The target is a helix-turn-helix transcriptional regulator from Lactobacillales.

Target sequence: MYTKEGDNINSILKNSSIKRYRQFAGYTQKSLSSELNIPLSTYRQKEQGRTSFSDNEKEKIKAIFSRKIGRVTIDDIFFN

Starting antibody Fv (chains H: and L:, each numbered sequentially; unprefixed residues are the target's): VH: EVQLLESGGDLIQPGGSLRLSCAASGVTFSNYPASWVRQAPGKGLEWVSIIPAGGKTRYADSVKGRFTISRDNSKNTLYLQMHSLRAEDTAVYYCARFQGPFPFGVWGKGTTVTVSS VL: DIVMTQSPSFLSASVGDRVTITCRASQGDDKFLAWYQQKPGKAPKLLIQAASTLQSGVPSRFSGSGSGTEFTLTISSLQPEDFATYYCQQAGGTKFTFGQGTKVEIK

Predicted starting complex, target first:
């Protein structure tokens, strides 16, 4: 998979995957960042793809989204 | 082998109420979003409502306040309670479920609702 | 609500033709668009999710592309079994709106 300049298309859509799952789960950036116990500005940077979610953050997000939406995987949220 | 089977479609007068059921076999509704989608005669698909596993139900504006989606995971069954039915609600109603994290990958065969005086 | 507009609404084509169907969302900036095929008297069948991901069992002549507000479904070499109505859908977030459909008919 490649980006726009020969890169994988998933890197372009990466931020929108988690955003859409968050919206479907019923969370704002503020309410999800609060549940994760991270500052809103930090959450925004991570959702925009400027910095990475830690493994612990990814697992917590997976658990939150799975409870609200239904079965989702780390790959579904962060890498698809 | 049929995985989703709708029932409860009928001929009903305007203003009436009707409850549709969708029984699943070979697949489960638990832990997946499930949805109703309708199609009026000769027309396109119209999303009606969705119920996620644990989160907020959602509705198309055309049915808000009149329709209620629900499910009973112990019976592996999805429901659509319809009130204040109108002629424009006449359609085949499909039951659909997410296939994994993706949209409607599992569909029933549909049940027909006709609202006519 | 998001309005999903397909183009064309109707298309006449021959076996072997390359067919392209366009879907435009009135708003949106993500990949959560799905494509469905429906044959008369049958339930819809999911072909493509996330704009470009082909579902298992769907022939490789089907492909999807696009992002933001413009998306396409392409059939590289139309087969007799591909004459059907095709729908796009905004699939994700809070609404799951379908386009009006594109009927593909034999010429």
């Amino acid at each position: 998979m490649y980006t726009k300049e020969g890169d994988n298309i998933n890197s372009i859509l990466k931020n929108s995957s988690i955003k859409r799952y968050r919206q479907f789960a019923g969370y704002t950036q503020k309410s999800l960042s609060s549940e994760l116990n991270i500052p809103l500005s930090t959450y925004r940077q991570k959702e925009q793809g400027r910095t990475s979610f830690s493994d612990n953050e990814k697992e917590k997000i997976k658990a939150i989204f799975s409870r609200k939406i239904g079965r989702v995987t780390i790959d579904d949220i962060f890498f698809n | 082998e049929v995985q989703l089977l709708e029932s409860g479609g009928d001929l009903i007068q305007p203003g009436g109420s009707l409850r549709l059921s969708c029984a699943a076999s070979g697949v489960t509704f638990s832990n997946y979003p499930a949805s109703w989608v309708r199609q009026a005669p000769g027309k396109g698909l119209e999303w009606v409502s969705i119920i996620p596993a644990g989160g907020k139900t959602r509705y198309a504006d055309s049915v808000k306040g009149r329709f209620t989606i629900s499910r009973d995971n112990s019976k592996n069954t999805l429901y659509l309670q319809m009130h204040s039915l109108r002629a424009e609600d006449t359609a085949v109603y499909y039951c659909a479920r997410f296939q994994g994290p993706f949209p409607f990958g599992v569909w029933g065969k549909g049940t027909t609702v006709t609202v006519s005086s | 609500d998001i309005v999903m507009t397909q183009s064309p609404s109707f298309l006449s084509a021959s076996v072997g033709d390359r067919v392209t169907i366009t879907c435009r969302a009135s708003q949106g900036d993500d990949k959560f668009l799905a494509w469905y095929q429906q044959k008369p008297g049958k339930a819809p069948k999911l072909l493509i999710q996330a704009a470009s991901t082909l579902q298992s069992g769907v022939p490789s002549r089907f492909s999807g592309s696009g992002s933001g507000t413009e998306f396409t479904l392409t059939i590289s070499s139309l087969q007799p079994e591909d004459f059907a109505t095709y729908y796009c859908q905004q699939a994700g977030g809070t609404k799951f709106t379908f386009g009006q459909g594109t009927k593909v008919e034999i010429k």

All structures and binding outcomes here are computed, not measured at the bench.

## Candidate 1

The edits are L:G28D and L:G93L. L:Gly28 in CDR-L1 has no steady contact; L:Gly93 in CDR-L3 grazes Arg20, Gln23 and Phe24. The predicted outcome is a large decline in binding. No reliable pose emerges. Either loop may need glycine's small size or flexibility.

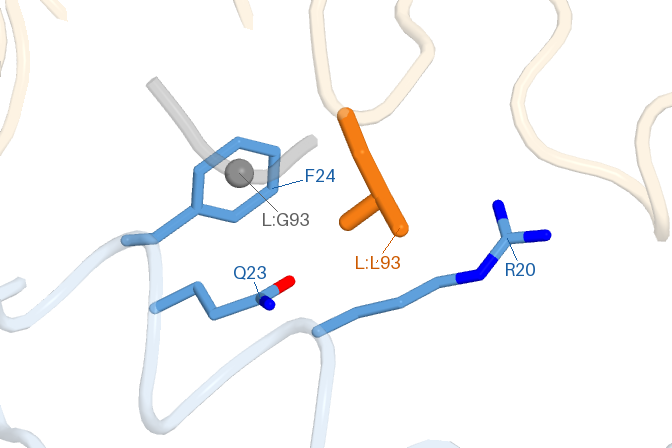
L:G93L beside Arg20, Gln23 and Phe24, with the old side chain gray, the new orange and target residues blue. Throughout, dashed lines are the polar contacts of just the one model drawn; a bond that most other predictions lack is treated as absent in the text.

## Candidate 2

H:P52M replaces a CDR-H2 proline lying against Phe24 and Ile69, and L:F32Y a CDR-L1 ring against Ser17 and Arg20. In predicted binding, this is a long step backward from the running best. The docking becomes uncertain, and neither edit can be singled out.

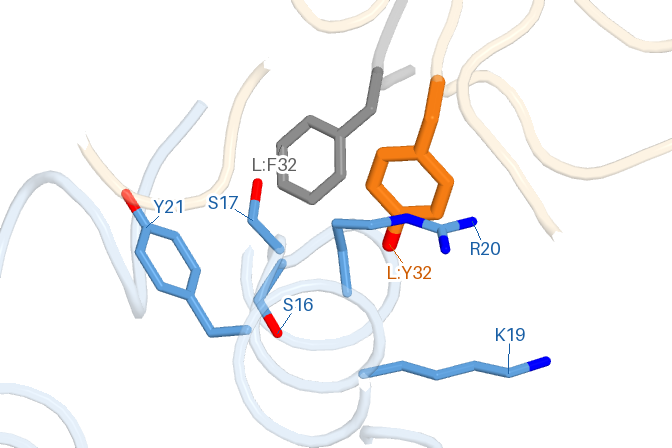
L:F32Y with Ser17, Arg20 and Tyr21.

## Candidate 3

H:A53F alters a residue whose backbone hydrogen-bonds to Ile69's, while L:G92N alters one that brushes Arg20. The variant shows poorer predicted binding and no dependable pose. Added bulk at either site might crowd a close approach.

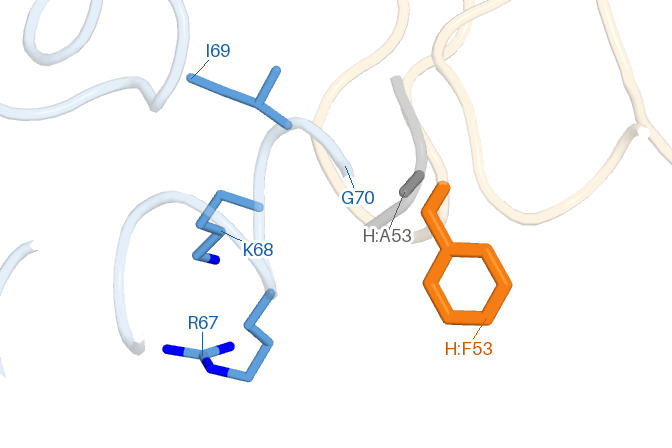
H:A53F, overlaid on the earlier pose, with Lys68, Ile69 and Gly70.

## Candidate 4

H:F98Y adds a hydroxyl to a CDR-H3 ring that rests on Phe24. Binding is expected to fall sharply, and the model finds no convincing pose. Burying a polar group without a partner is a plausible cost.

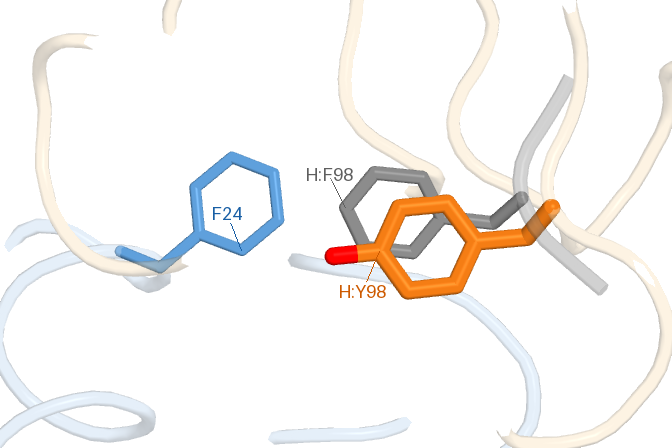
H:F98Y, overlaid on the earlier pose, with Phe24.

## Candidate 5

The edits are H:R58K and L:F32E. H:Arg58 hydrogen-bonds to the backbone of Gln23 and Phe24; L:Phe32 lies against Ser17 and Arg20. Should both be made, recognition is predicted to deteriorate badly. The pose is unresolved. Lysine offers fewer hydrogen-bond donors and glutamate less nonpolar surface, so either could be responsible.

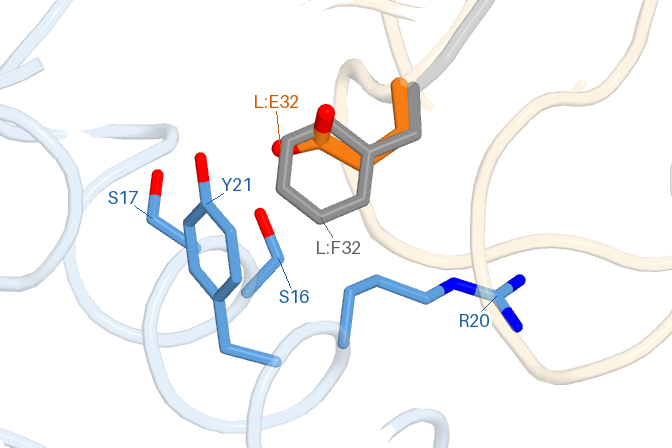
L:F32E, overlaid on the earlier pose, with Ser17 and Arg20.

## Candidate 6

H:A34V changes a CDR-H1 residue with no steady contact, and H:P52L the proline against Phe24 and Ile69. The predicted outcome is an improvement, and both edits enter the running best.

H:Val34 stays off the target, while H:Leu52 keeps both partners. L:Asp30 shifts its packing from Arg20 to Ser16, and H:Gly55 loses a backbone hydrogen bond to Lys68. Leucine may fill the hydrophobic patch better, though this pair alone cannot assign credit.

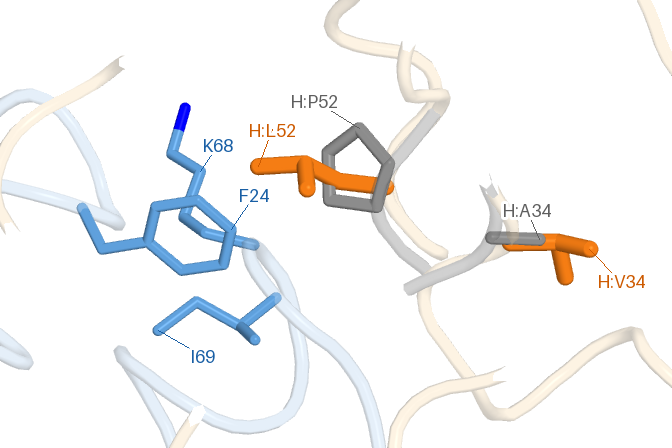
H:P52L and H:A34V, with Phe24, Lys68 and Ile69.

## Candidate 7

H:L52I swaps the leucine on Phe24 and Ile69 for its isomer. Predicted binding falls far behind the running best, with no trustworthy pose. Isoleucine branches nearer the backbone, which suggests that shape matters here beyond hydrophobicity.

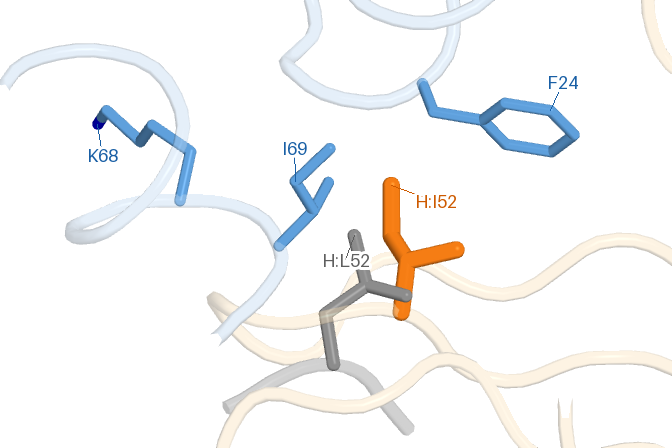
H:L52I with Phe24, Lys68 and Ile69.

## Candidate 8

H:K56I replaces a CDR-H2 lysine with no steady target contact. The variant shows better predicted binding and becomes the running best.

H:Ile56 packs against Ala25, while L:Asp30 leaves Ser16. The gain may come from the added nonpolar contact, or from removing a positive charge near Lys68.

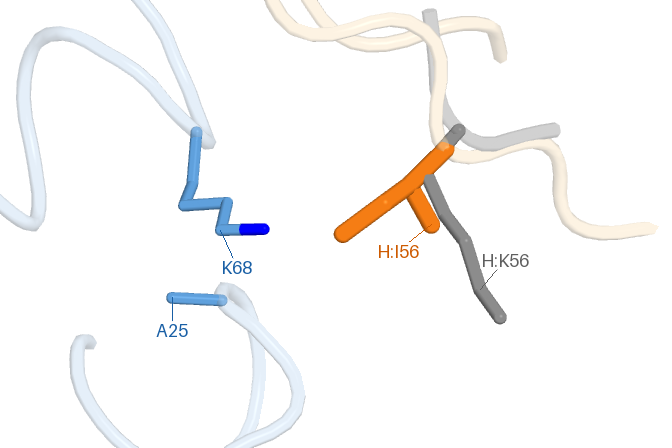
H:K56I with Ala25 and Lys68.

## Candidate 9

L:A91E changes a CDR-L3 residue that makes a backbone hydrogen bond to Arg20. Binding is expected to decrease relative to the running best.

L:Glu91 only skims Arg20, forming no salt bridge. L:Lys31 loses its hydrogen bond to Asn80's backbone, and H:Pro33 gains contact with Phe24. Despite the complementary charge, glutamate is probably too large to preserve the original geometry.

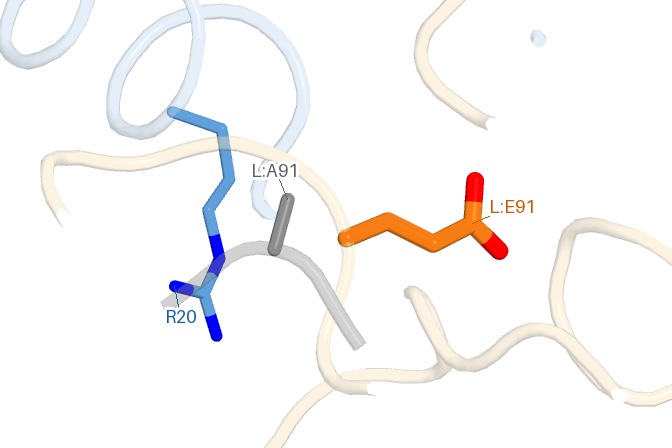
L:A91E with Arg20.

## Candidate 10

H:G100S adds a side chain to a CDR-H3 glycine without steady contacts. Should it be made, recognition is predicted to improve, so it joins the running best.

H:Ser100 hydrogen-bonds to Tyr21 and Asp76 and nestles against the latter. A small hydroxyl seems well matched to these polar partners, apparently outweighing the loss of L:Lys31's hydrogen bond to Asn80.

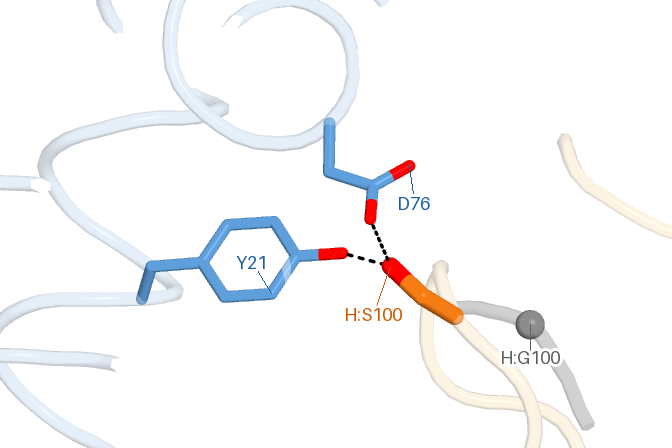
H:G100S with Tyr21 and Asp76.

## Candidate 11

H:F102M replaces the CDR-H3 ring that contacts Arg20, Tyr21 and Phe24. The predicted outcome is a decline.

H:Met102 keeps all these partners and H:Pro101 gains Tyr21, so the contacts alone do not explain it. A rigid ring may fit among these aromatic and guanidinium groups better than a flexible chain.

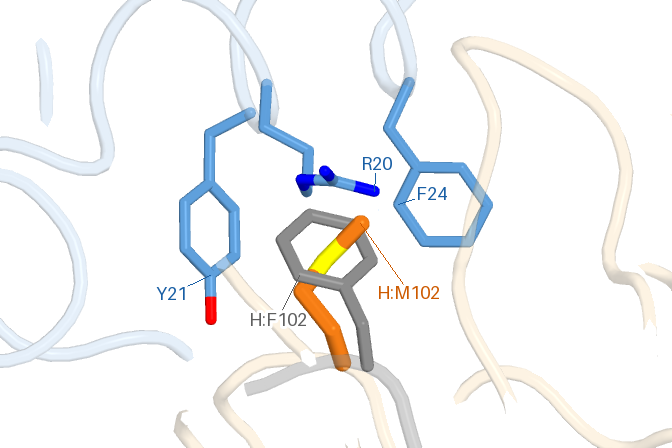
H:F102M with Arg20, Tyr21 and Phe24.

## Candidate 12

L:F32L replaces the ring now lying against Ser17, Arg20 and Asn80. In predicted binding it is neither a clear gain nor a loss, and the running best keeps phenylalanine. L:Leu32 reaches the same residues, suggesting that nonpolar bulk suffices without aromaticity.

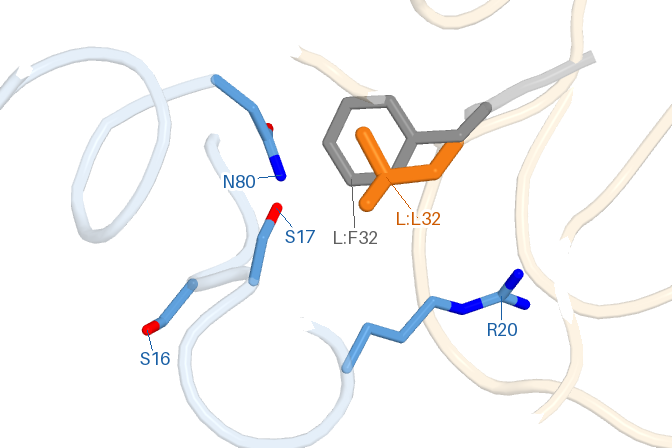
L:F32L with Ser17, Arg20 and Asn80.

## Candidate 13

H:L52P restores the starting proline in place of the leucine touching Phe24 and Ile69. The variant shows much poorer predicted binding.

H:Pro52 keeps Ile69 but misses Phe24. H:Pro33 contacts Phe24, and hydrogen bonds return from H:Gly55 to Lys68 and H:Arg58 to Gln23, without compensating. With H:Val34 still present, this isolates leucine's value, probably its snug fit across both hydrophobic residues.

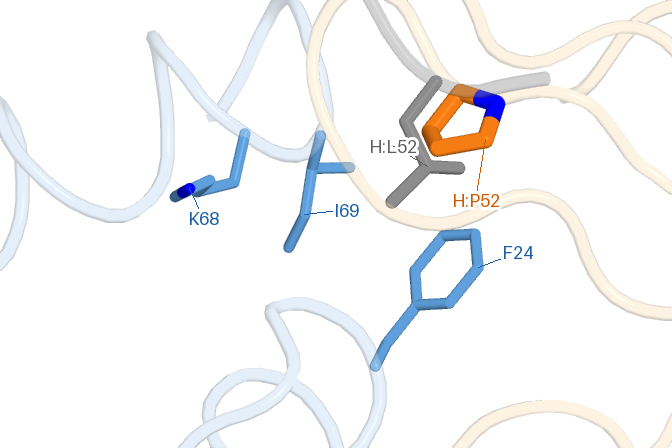
H:L52P with Phe24, Lys68 and Ile69.

## Candidate 14

L:G92T enlarges the glycine that brushes Arg20. Binding is expected to stay about level with the running best, and the edit is not kept. L:Thr92 is just as marginal a contact, so this position seems to tolerate a small side chain without using it.

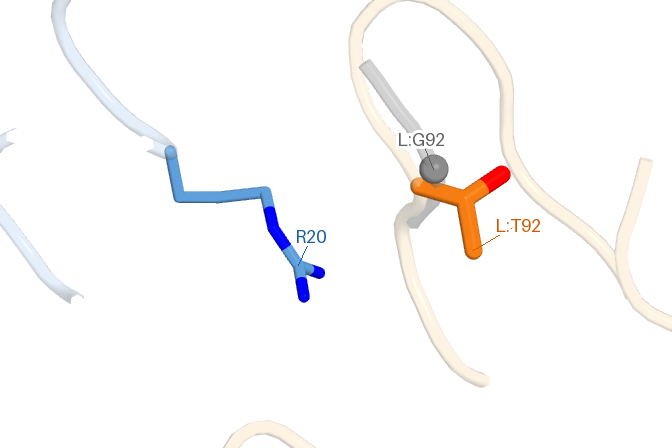
L:G92T with Arg20.

## Candidate 15

L:F32A trims the ring on Ser17, Arg20 and Asn80, while L:F96W enlarges a CDR-L3 ring on Phe24. Should both be made, recognition is predicted to deteriorate greatly.

L:Ala32 retains only Arg20, L:Trp96 still meets Phe24, and H:Arg58 regains Gln23. Lost packing at the first site or crowding at the second could explain the drop.

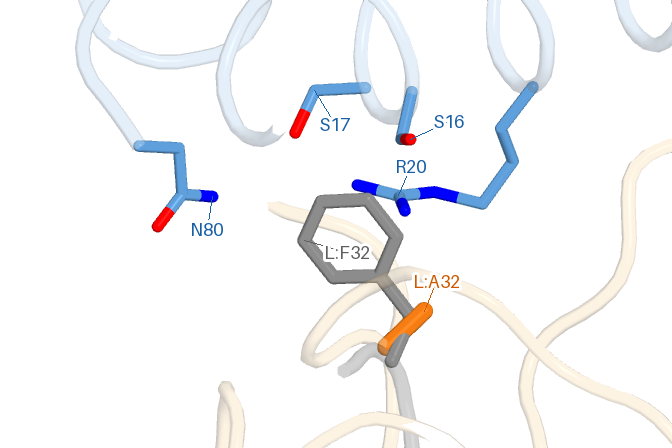
L:F32A with Ser17, Arg20 and Asn80.

## Candidate 16

H:R58S removes the arginine bonded to Phe24's backbone, and H:F102W enlarges the ring on Arg20, Tyr21 and Phe24. The predicted outcome is a large decline.

H:Ser58 has no steady contact, H:Trp102 loses Phe24, and H:Ser100 loses its hydrogen bond to Tyr21. New packing of L:Phe32 on Ser16 and L:Thr94 on Phe24 does not make up for this. Serine is probably too short and tryptophan may displace its neighbors, but their shares are unknown.

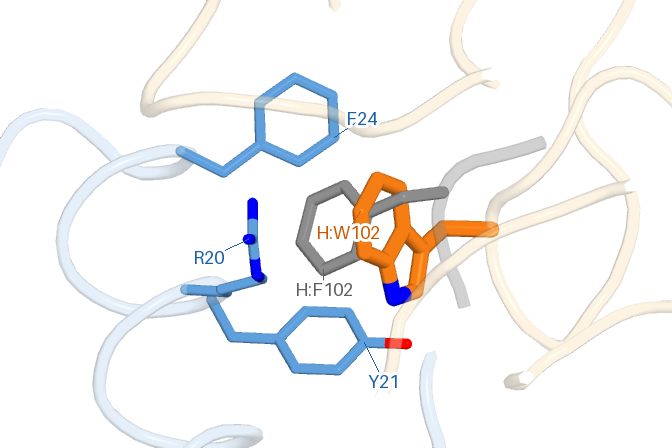
H:F102W with Arg20, Tyr21 and Phe24.

## The best design

Candidate 10 is the overall best, carrying H:A34V, H:P52L, H:K56I and H:G100S. Its interface is confidently modelled, and its predicted binding is far better than the starting design's.

Sequence: VH: EVQLLESGGDLIQPGGSLRLSCAASGVTFSNYPVSWVRQAPGKGLEWVSIILAGGITRYADSVKGRFTISRDNSKNTLYLQMHSLRAEDTAVYYCARFQSPFPFGVWGKGTTVTVSS VL: DIVMTQSPSFLSASVGDRVTITCRASQGDDKFLAWYQQKPGKAPKLLIQAASTLQSGVPSRFSGSGSGTEFTLTISSLQPEDFATYYCQQAGGTKFTFGQGTKVEIK

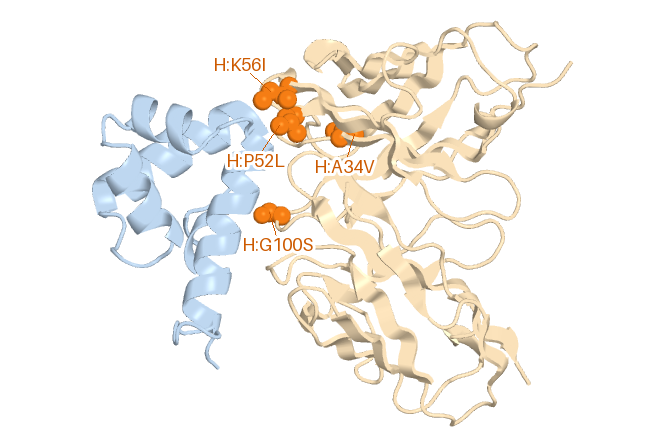
The whole final complex, with the target pale blue, the binder pale orange and side chains that differ from the start as orange spheres.

## What this target wants

The predictions favor a closely fitted hydrophobic surround for Phe24, supplied by H:Ile50, H:Leu52, H:Phe98, H:Phe102 and L:Phe96. H:Leu52 also covers Ile69, alongside H:Pro33. Isoleucine is preferred to lysine at H:56, although its Ala25 contact is not a steady feature of the final model.

Polar contacts frame this core. H:Asn31, H:Ala53 and H:Gly54 pair backbone to backbone with Arg71, Ile69 and Lys68, and H:Arg58 reaches Phe24's backbone. H:Ser100 offers a small hydroxyl to Tyr21 and Asp76. Arg20 forms salt bridges with L:Asp29 and L:Asp30, and accepts either phenylalanine or leucine packing from L:32.

The predictions disfavor isoleucine or proline at H:52, tyrosine at H:98, methionine at H:102 and glutamate at L:91. Edits that fare poorly only in pairs, including both replacements of H:Arg58, call for caution but remain individually untested.